Researcher: The target is MPN domain-containing protein: MGCARGRGADRARRHRHRALRRWQPVPEQRPVRRSVVNVALAADADSRIRLLAVAAYPNEGCGVLIGRSDGERVEVVSATSGTNTNTERARDRYVLDPLDMVRADREARTLGLDVVGIWHSHPDHPAIASQFDSDHSWTDYVYLIVRTTVDGAGDLNGFARKDEGEVLEQLALAVTPGAEPMQ

The starting minibinder is: MKISKRALELARFYEEQTGEPVDDEELEIVERMVREYLKEYNEPSLNRRLMRRVFRTLRRYFRYYRRRRR

Folding the sequences together gives this model.
Amino acid sequence: MGCARGRGADRARRHRHRALRRWQPVPEQRPVRRSVVNVALAADADSRIRLLAVAAYPNEGCGVLIGRSDGERVEVVSATSGTNTNTERARDRYVLDPLDMVRADREARTLGLDVVGIWHSHPDHPAIASQFDSDHSWTDYVYLIVRTTVDGAGDLNGFARKDEGEVLEQLALAVTPGAEPMQ
Amino acid sequence: MKISKRALELARFYEEQTGEPVDDEELEIVERMVREYLKEYNEPSLNRRLMRRVFRTLRRYFRYYRRRRR
Repeated sequence: MGCARGRGADRARRHRHRALRRWQPVPEQRPVRRSVVNVALAADADSRIRLLAVAAYPNEGCGVLIGRSDGERVEVVSATSGTNTNTERARDRYVLDPLDMVRADREARTLGLDVVGIWHSHPDHPAIASQFDSDHSWTDYVYLIVRTTVDGAGDLNGFARKDEGEVLEQLALAVTPGAEPMQ
Repeated sequence: MKISKRALELARFYEEQTGEPVDDEELEIVERMVREYLKEYNEPSLNRRLMRRVFRTLRRYFRYYRRRRR
């Protein structure tokens, strides 16, 4: 049954698509949608994002955020480095390599955590979500934006959107200490 | 890039679950992700558990990727 479905949608295909949602397990357990309201960023993750962002300057750096979420609170435990696949517009357009997402998912799994968002930098621009950032965001992800300049990393702020019809809104963000080594 | 039957099956599953079509460029992304997951899990094919994990990652990536392309 690969991609060859014949000449297009039959009546059964249209109804099957809707019916598939019906005969999939536990459709009635869909949670009420919640929006993220605050972020706790581990100090180690904060430091790593800043280091990676500076290393990318003057280009836009990016990567994946690993942590845990209850839907309203997101804890960012770790951050990864991403590979920018857009070689023509690296300064103002970034496209994360899909394998960076696979690697982050694997790291999250080995840590008993999850992918919770994406970070990127704004070289020589404020760490504020632009209209472009809002138009290109997800409802279930946190976005961390860090300003970079020739002098290094500056402000770092977190953002999320409530739903597809909203814009990115700045979240309360707190940097938390990492776990201290056991004595 | 050659598209495997497994990637075609996942793309179909994605279209059925989301209602969003997977175009030819995106199908190459599906192939890359499937190959990496099968390699990492040392699996010859997508079992149900693995298919769900790849689907989740793919959905997250496509939501990001498609927005960036516009």

All structures and effects on binding here are computed, not measured.

Binder Arg48 has no steady target contact. After R48E, does the binder bind more or less avidly?

Modeller: Apparently neither; predicted binding looks unchanged, so the starting design remains the incumbent. The pose shifts, Glu48 meets target Trp23 and Gln24, and the binder's first helix reaches that tryptophan, without evident benefit.

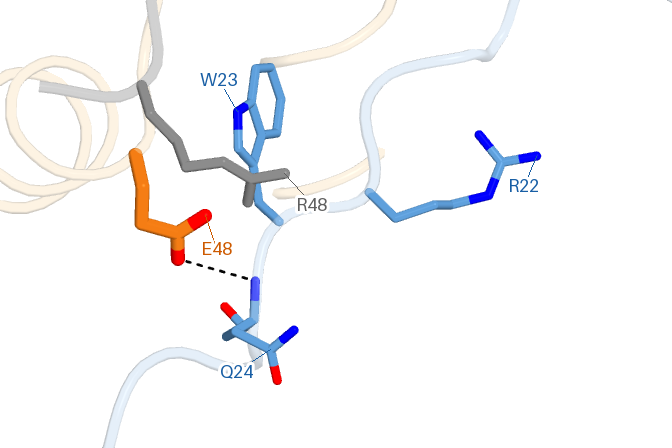
R48E near target Trp23 and Gln24, with the old side chain gray, the new orange and target residues blue. Only one of the repeated predictions is pictured each time, with dashes for its possible hydrogen bonds; the description keeps to bonds found in a majority of the models.

Researcher: Binder Arg60 salt-bridges target Asp114, hydrogen-bonds to Val115's backbone and rests against Trp138 and Tyr141. Would ordering R60W give me a better binder?

Modeller: No, a worse one is predicted. In a shifted pose, Trp60 touches target Met101, Val115 and both aromatics, which probably cannot repay the lost polar bonds.

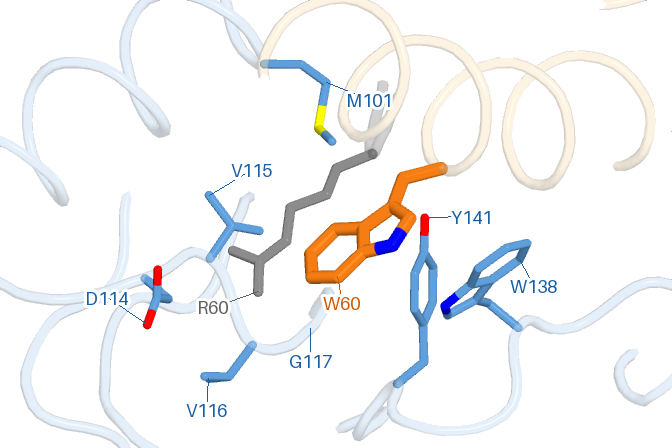
R60W among target Met101, Asp114, Val115, Trp138 and Tyr141.

Researcher: Binder Gly19 has no steady partner, while Arg67 hydrogen-bonds to target Asp135, His136 and Ser137, near Arg161. Might a candidate with G19I and R67P bind more poorly?

Modeller: Yes, poorer binding is expected. Ile19 stays unengaged, Pro67 meets target Phe132, and the shifted binder loses Tyr64's hydrogen bonds. Proline may distort the third helix, though neither substitution is isolated.

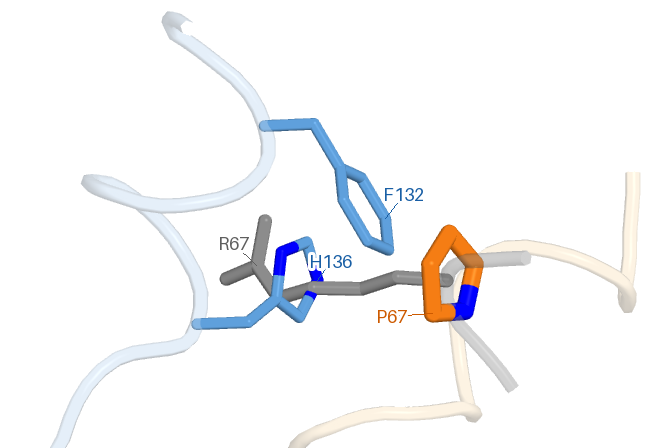
R67P near target Phe132 and His136, with the old binder overlaid on the new pose.

Researcher: After R67G alone, replacing that same arginine, is binding more or less avid?

Modeller: More avid, the prediction suggests, making this the incumbent. Gly67 only grazes target Phe132 and His136. Relieving repulsion from target Arg161 may help, a benefit proline's backbone constraints could have masked.

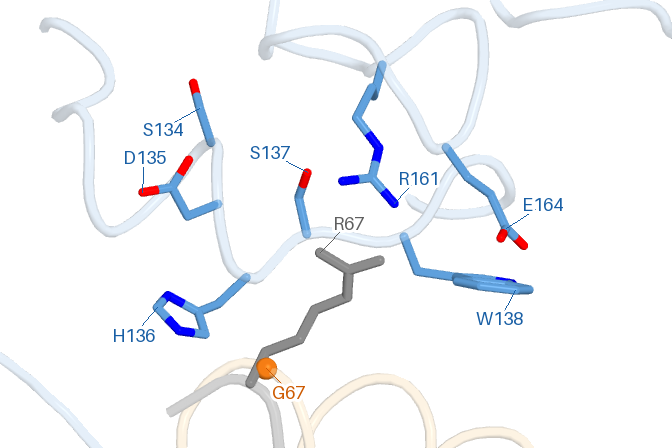
R67G beside target Asp135, His136, Ser137 and Arg161.

Researcher: Binder Arg68 now touches target Tyr94 and Phe132 and salt-bridges Asp133; binder Arg48 remains free. Would R48E with R68V give me a better binder?

Modeller: Yes, a better one is predicted, and both carry forward. The pose shifts: Val68 meets target Val95, Glu48 hydrogen-bonds to target Gln24's backbone, and binder Leu10, Phe13 and Glu48 gather around target Trp23. R48E was neutral earlier, so the gain may come from valine or the pairing.

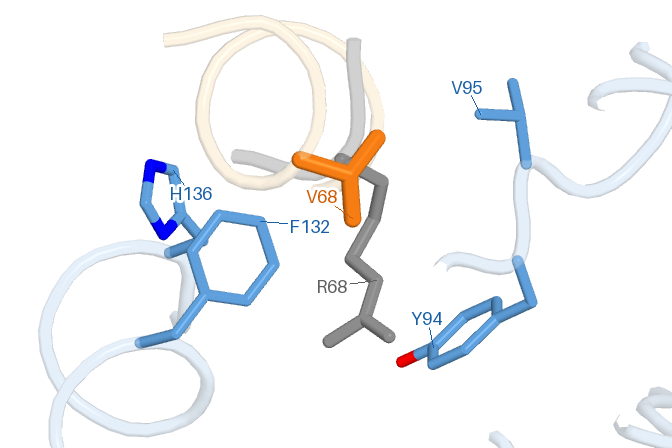
R68V near target Tyr94, Val95 and Phe132, with the old binder overlaid on the new pose.

Researcher: Binder Phe13 touches target Trp23, Gln24 and Val26, and Met33 touches target Pro98 and Val102. Binder Arg59 is free, while Gly67 brushes target His136. Might combining F13I, M33Y, R59A and G67Q weaken binding?

Modeller: Yes, far poorer binding is expected. No reliable arrangement emerges, so contacts cannot tell us which substitution is responsible.

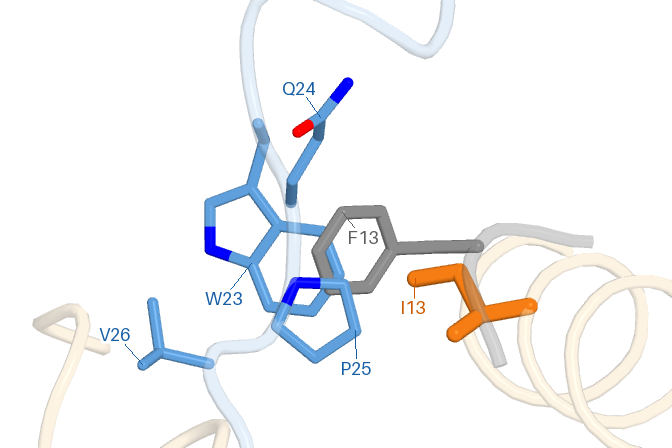
F13I with target Trp23, Gln24, Pro25 and Val26.

Researcher: Binder Arg32 salt-bridges target Asp97, Met33 covers target Pro98 and Val102, Tyr41 hydrogen-bonds to target Arg109, and binder Phe62 lacks steady contact. After R32K, M33I, Y41F and F62L, is binding more or less avid?

Modeller: More avid, by prediction; all four join the incumbent. Lys32 skims target Pro98 and Leu99, binder Ile33 and Phe41 preserve their predecessors' packing, and Leu62 stays free. Binder Glu40 gains a salt bridge to target Arg109, which may contribute, but no single substitution can be credited.

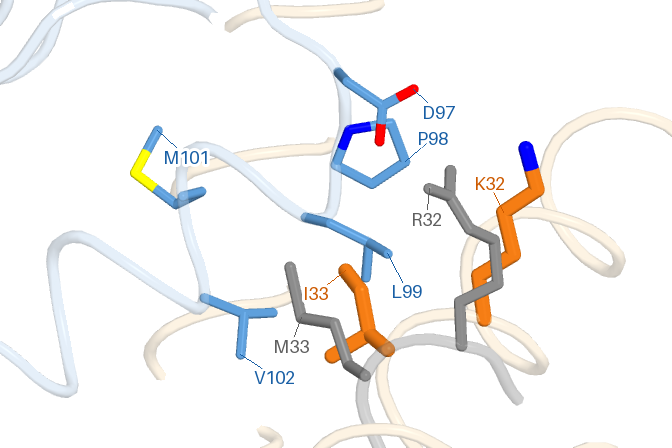
M33I and R32K beside target Asp97, Pro98, Leu99 and Val102.

Researcher: Binder Phe13 lies against target Trp23 and Val26. Would ordering F13M improve on the incumbent?

Modeller: No, a far worse binder is predicted. Met13 finds no lasting contact, and binder Gln17 loses its hold too. The flat, rigid ring probably anchors the first helix against this loop.

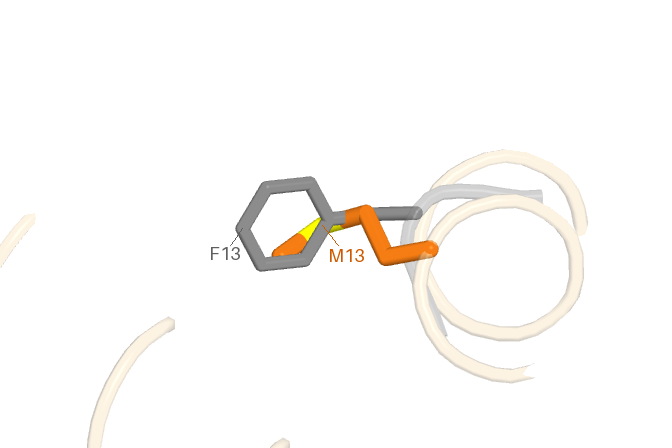
F13M, with the old binder overlaid on the new pose.

Researcher: Binder Tyr61 hydrogen-bonds to target Leu96's backbone and nestles against Leu96, Asp97, Pro98 and Met101. Might the Y61R candidate bind more poorly?

Modeller: Yes, much poorer binding is expected, with no dependable placement. A flexible, charged side chain presumably suits this largely nonpolar patch badly.

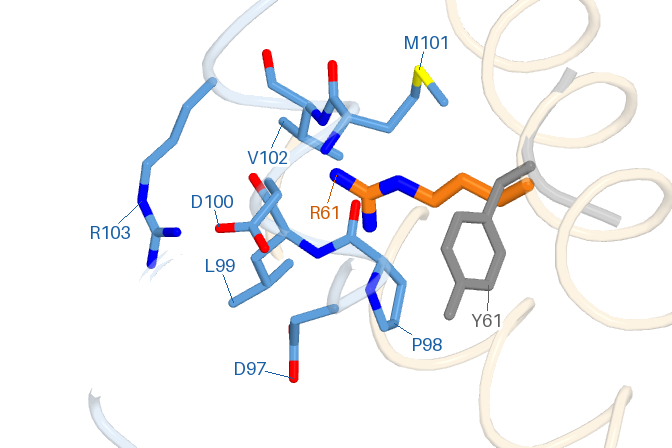
Y61R overlaid on the earlier design's pose, near target Asp97, Pro98 and Met101.

Researcher: Binder Gln17 touches target Pro25 and hydrogen-bonds to Val26's backbone. After Q17K, is binding more or less avid?

Modeller: Less avid, as modelled. Lys17 has no steady partner, the pose shifts, and binder Leu10 and Phe13 leave target Trp23. The hydrogen bond may keep their helix aligned.

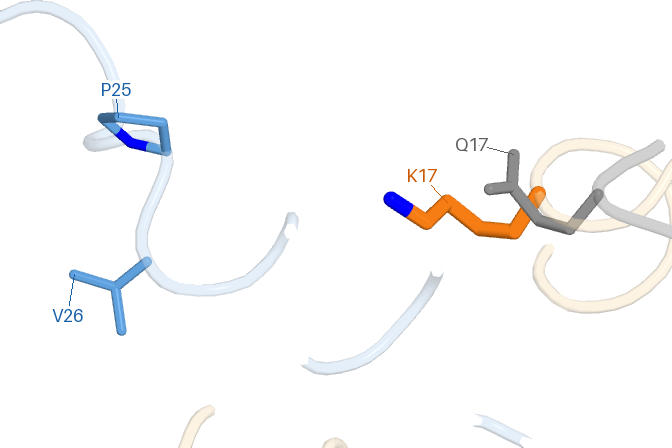
Q17K near target Pro25 and Val26.

Researcher: Besides Gln17's contacts, binder Leu10 and Glu48 touch target Trp23, while binder Glu48 and Arg52 bond to the backbones of target Gln24 and Pro25, respectively. Would L10Y, Q17A, E48D and R52E together give me a better binder?

Modeller: No, a much worse one is predicted. In a shifted pose, Tyr10 is unengaged, Ala17 touches target Pro25, and Asp48 and Glu52 touch target Trp23. Losing the backbone hydrogen bonds plausibly hurts, though the individual effects are entangled.

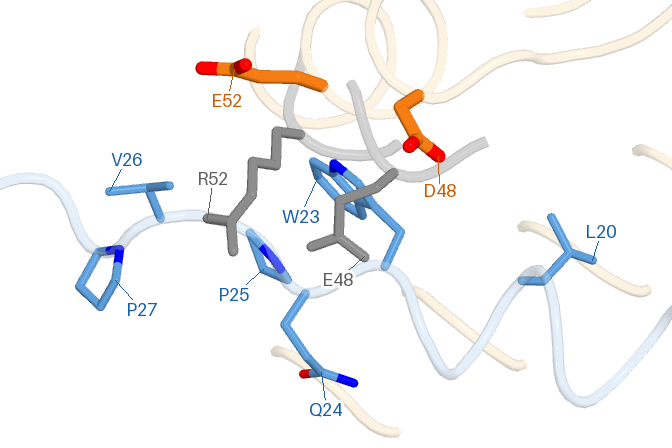
E48D and R52E near target Trp23, Gln24 and Pro25.

Researcher: Might Q17H, replacing the glutamine that holds target Pro25 and Val26, weaken binding?

Modeller: No; predicted binding is similar, and the incumbent stays. His17 touches both residues and keeps the backbone hydrogen bond. Like glutamine, and unlike lysine, histidine can accept such a bond, which may explain the tolerance.

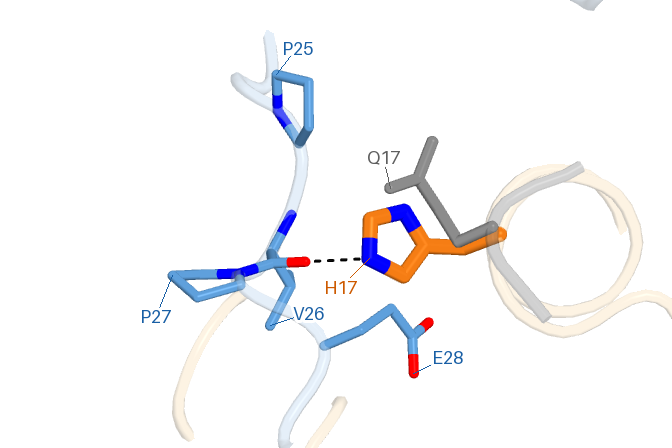
Q17H beside target Pro25, Val26 and Pro27.

Researcher: Binder Tyr37 leans on target Val102 and hydrogen-bonds to Asp105. After Y37K, does the binder bind more or less avidly?

Modeller: Far less avidly, the prediction suggests, and its placement becomes uncertain. Lysine could in principle pair with aspartate, so the missing ring may be the greater loss.

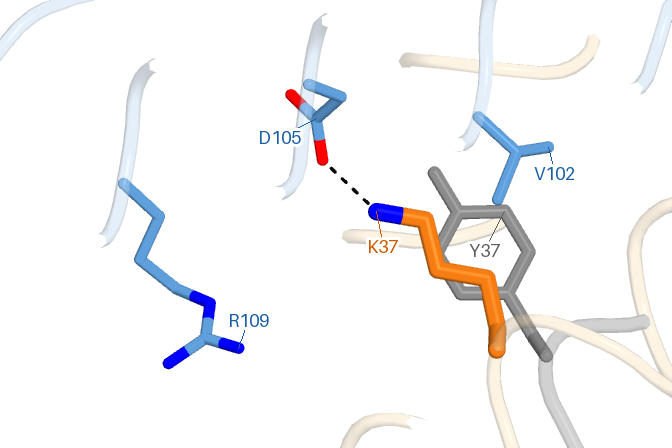
Y37K with target Val102, Asp105 and Arg109.

Researcher: Binder Arg52 hydrogen-bonds to target Pro25's backbone. Would ordering R52E alone give me a better binder?

Modeller: No, a worse one is expected. Glu52 meets target Trp23 as the pose shifts, and binder Leu10, Phe13 and Gln17 lose contacts. Glutamate cannot donate a hydrogen bond to a backbone carbonyl, which likely loosens the grip.

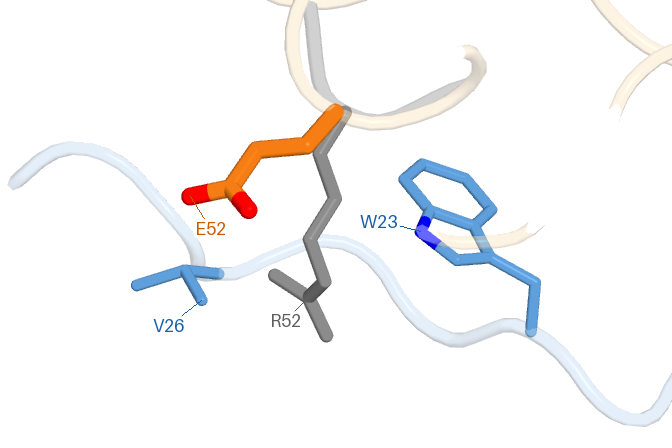
R52E near target Trp23 and Val26, with the old binder overlaid on the new pose.

Researcher: Binder Leu10 and Glu48 flank target Trp23, Tyr37 holds target Val102 and Asp105, and binder Arg56 salt-bridges target Asp114. Might a candidate with L10M, Y37A, E48L and R56K bind more poorly?

Modeller: Yes, far poorer binding is expected, without a trustworthy structure. Given Y37K, losing the tyrosine is a plausible cause, but it is not isolated here.

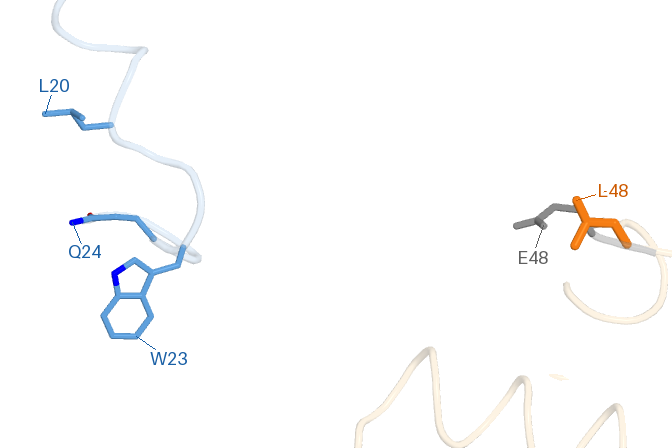
E48L with target Leu20, Trp23 and Gln24.

Researcher: Which design comes out best overall?

Modeller: The incumbent carrying R32K, M33I, Y41F, R48E, F62L, R67G and R68V. Its interface is confidently modelled, and it is predicted to bind far better than the start.

Its sequence is: MKISKRALELARFYEEQTGEPVDDEELEIVEKIVREYLKEFNEPSLNERLMRRVFRTLRRYLRYYRGVRR

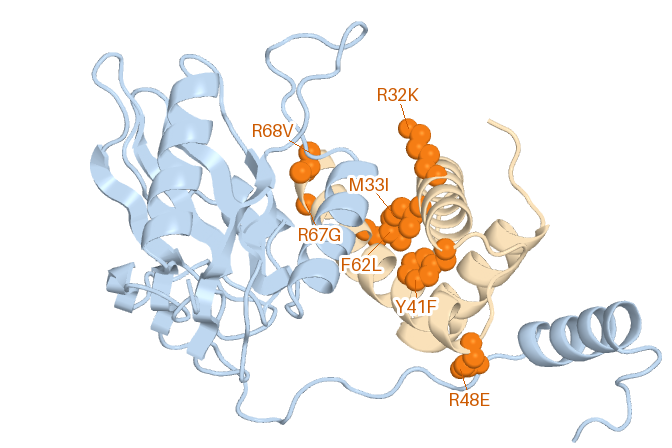
The final complex, with the target pale blue, the binder pale orange and side chains differing from the start as orange spheres.

Researcher: What does this target want from a binder?

Modeller: The predictions favor aromatic anchors: binder Phe13 on target Trp23 and Val26, binder Tyr37 on target Val102 and Asp105, and binder Tyr61 on the target patch around Pro98. They also favor specific polar partners: binder Arg60 for target Asp114, binder Arg52 for target Pro25's backbone, and glutamine or histidine at binder position 17 for target Val26's backbone. Near the binder's tail, they prefer glycine to arginine at 67, and Val68 alongside Glu48.

They disfavor trading the anchoring rings for flexible or charged chains, and placing lysine at binder position 17, glutamate at 52, tryptophan at 60 or, less certainly, proline at 67.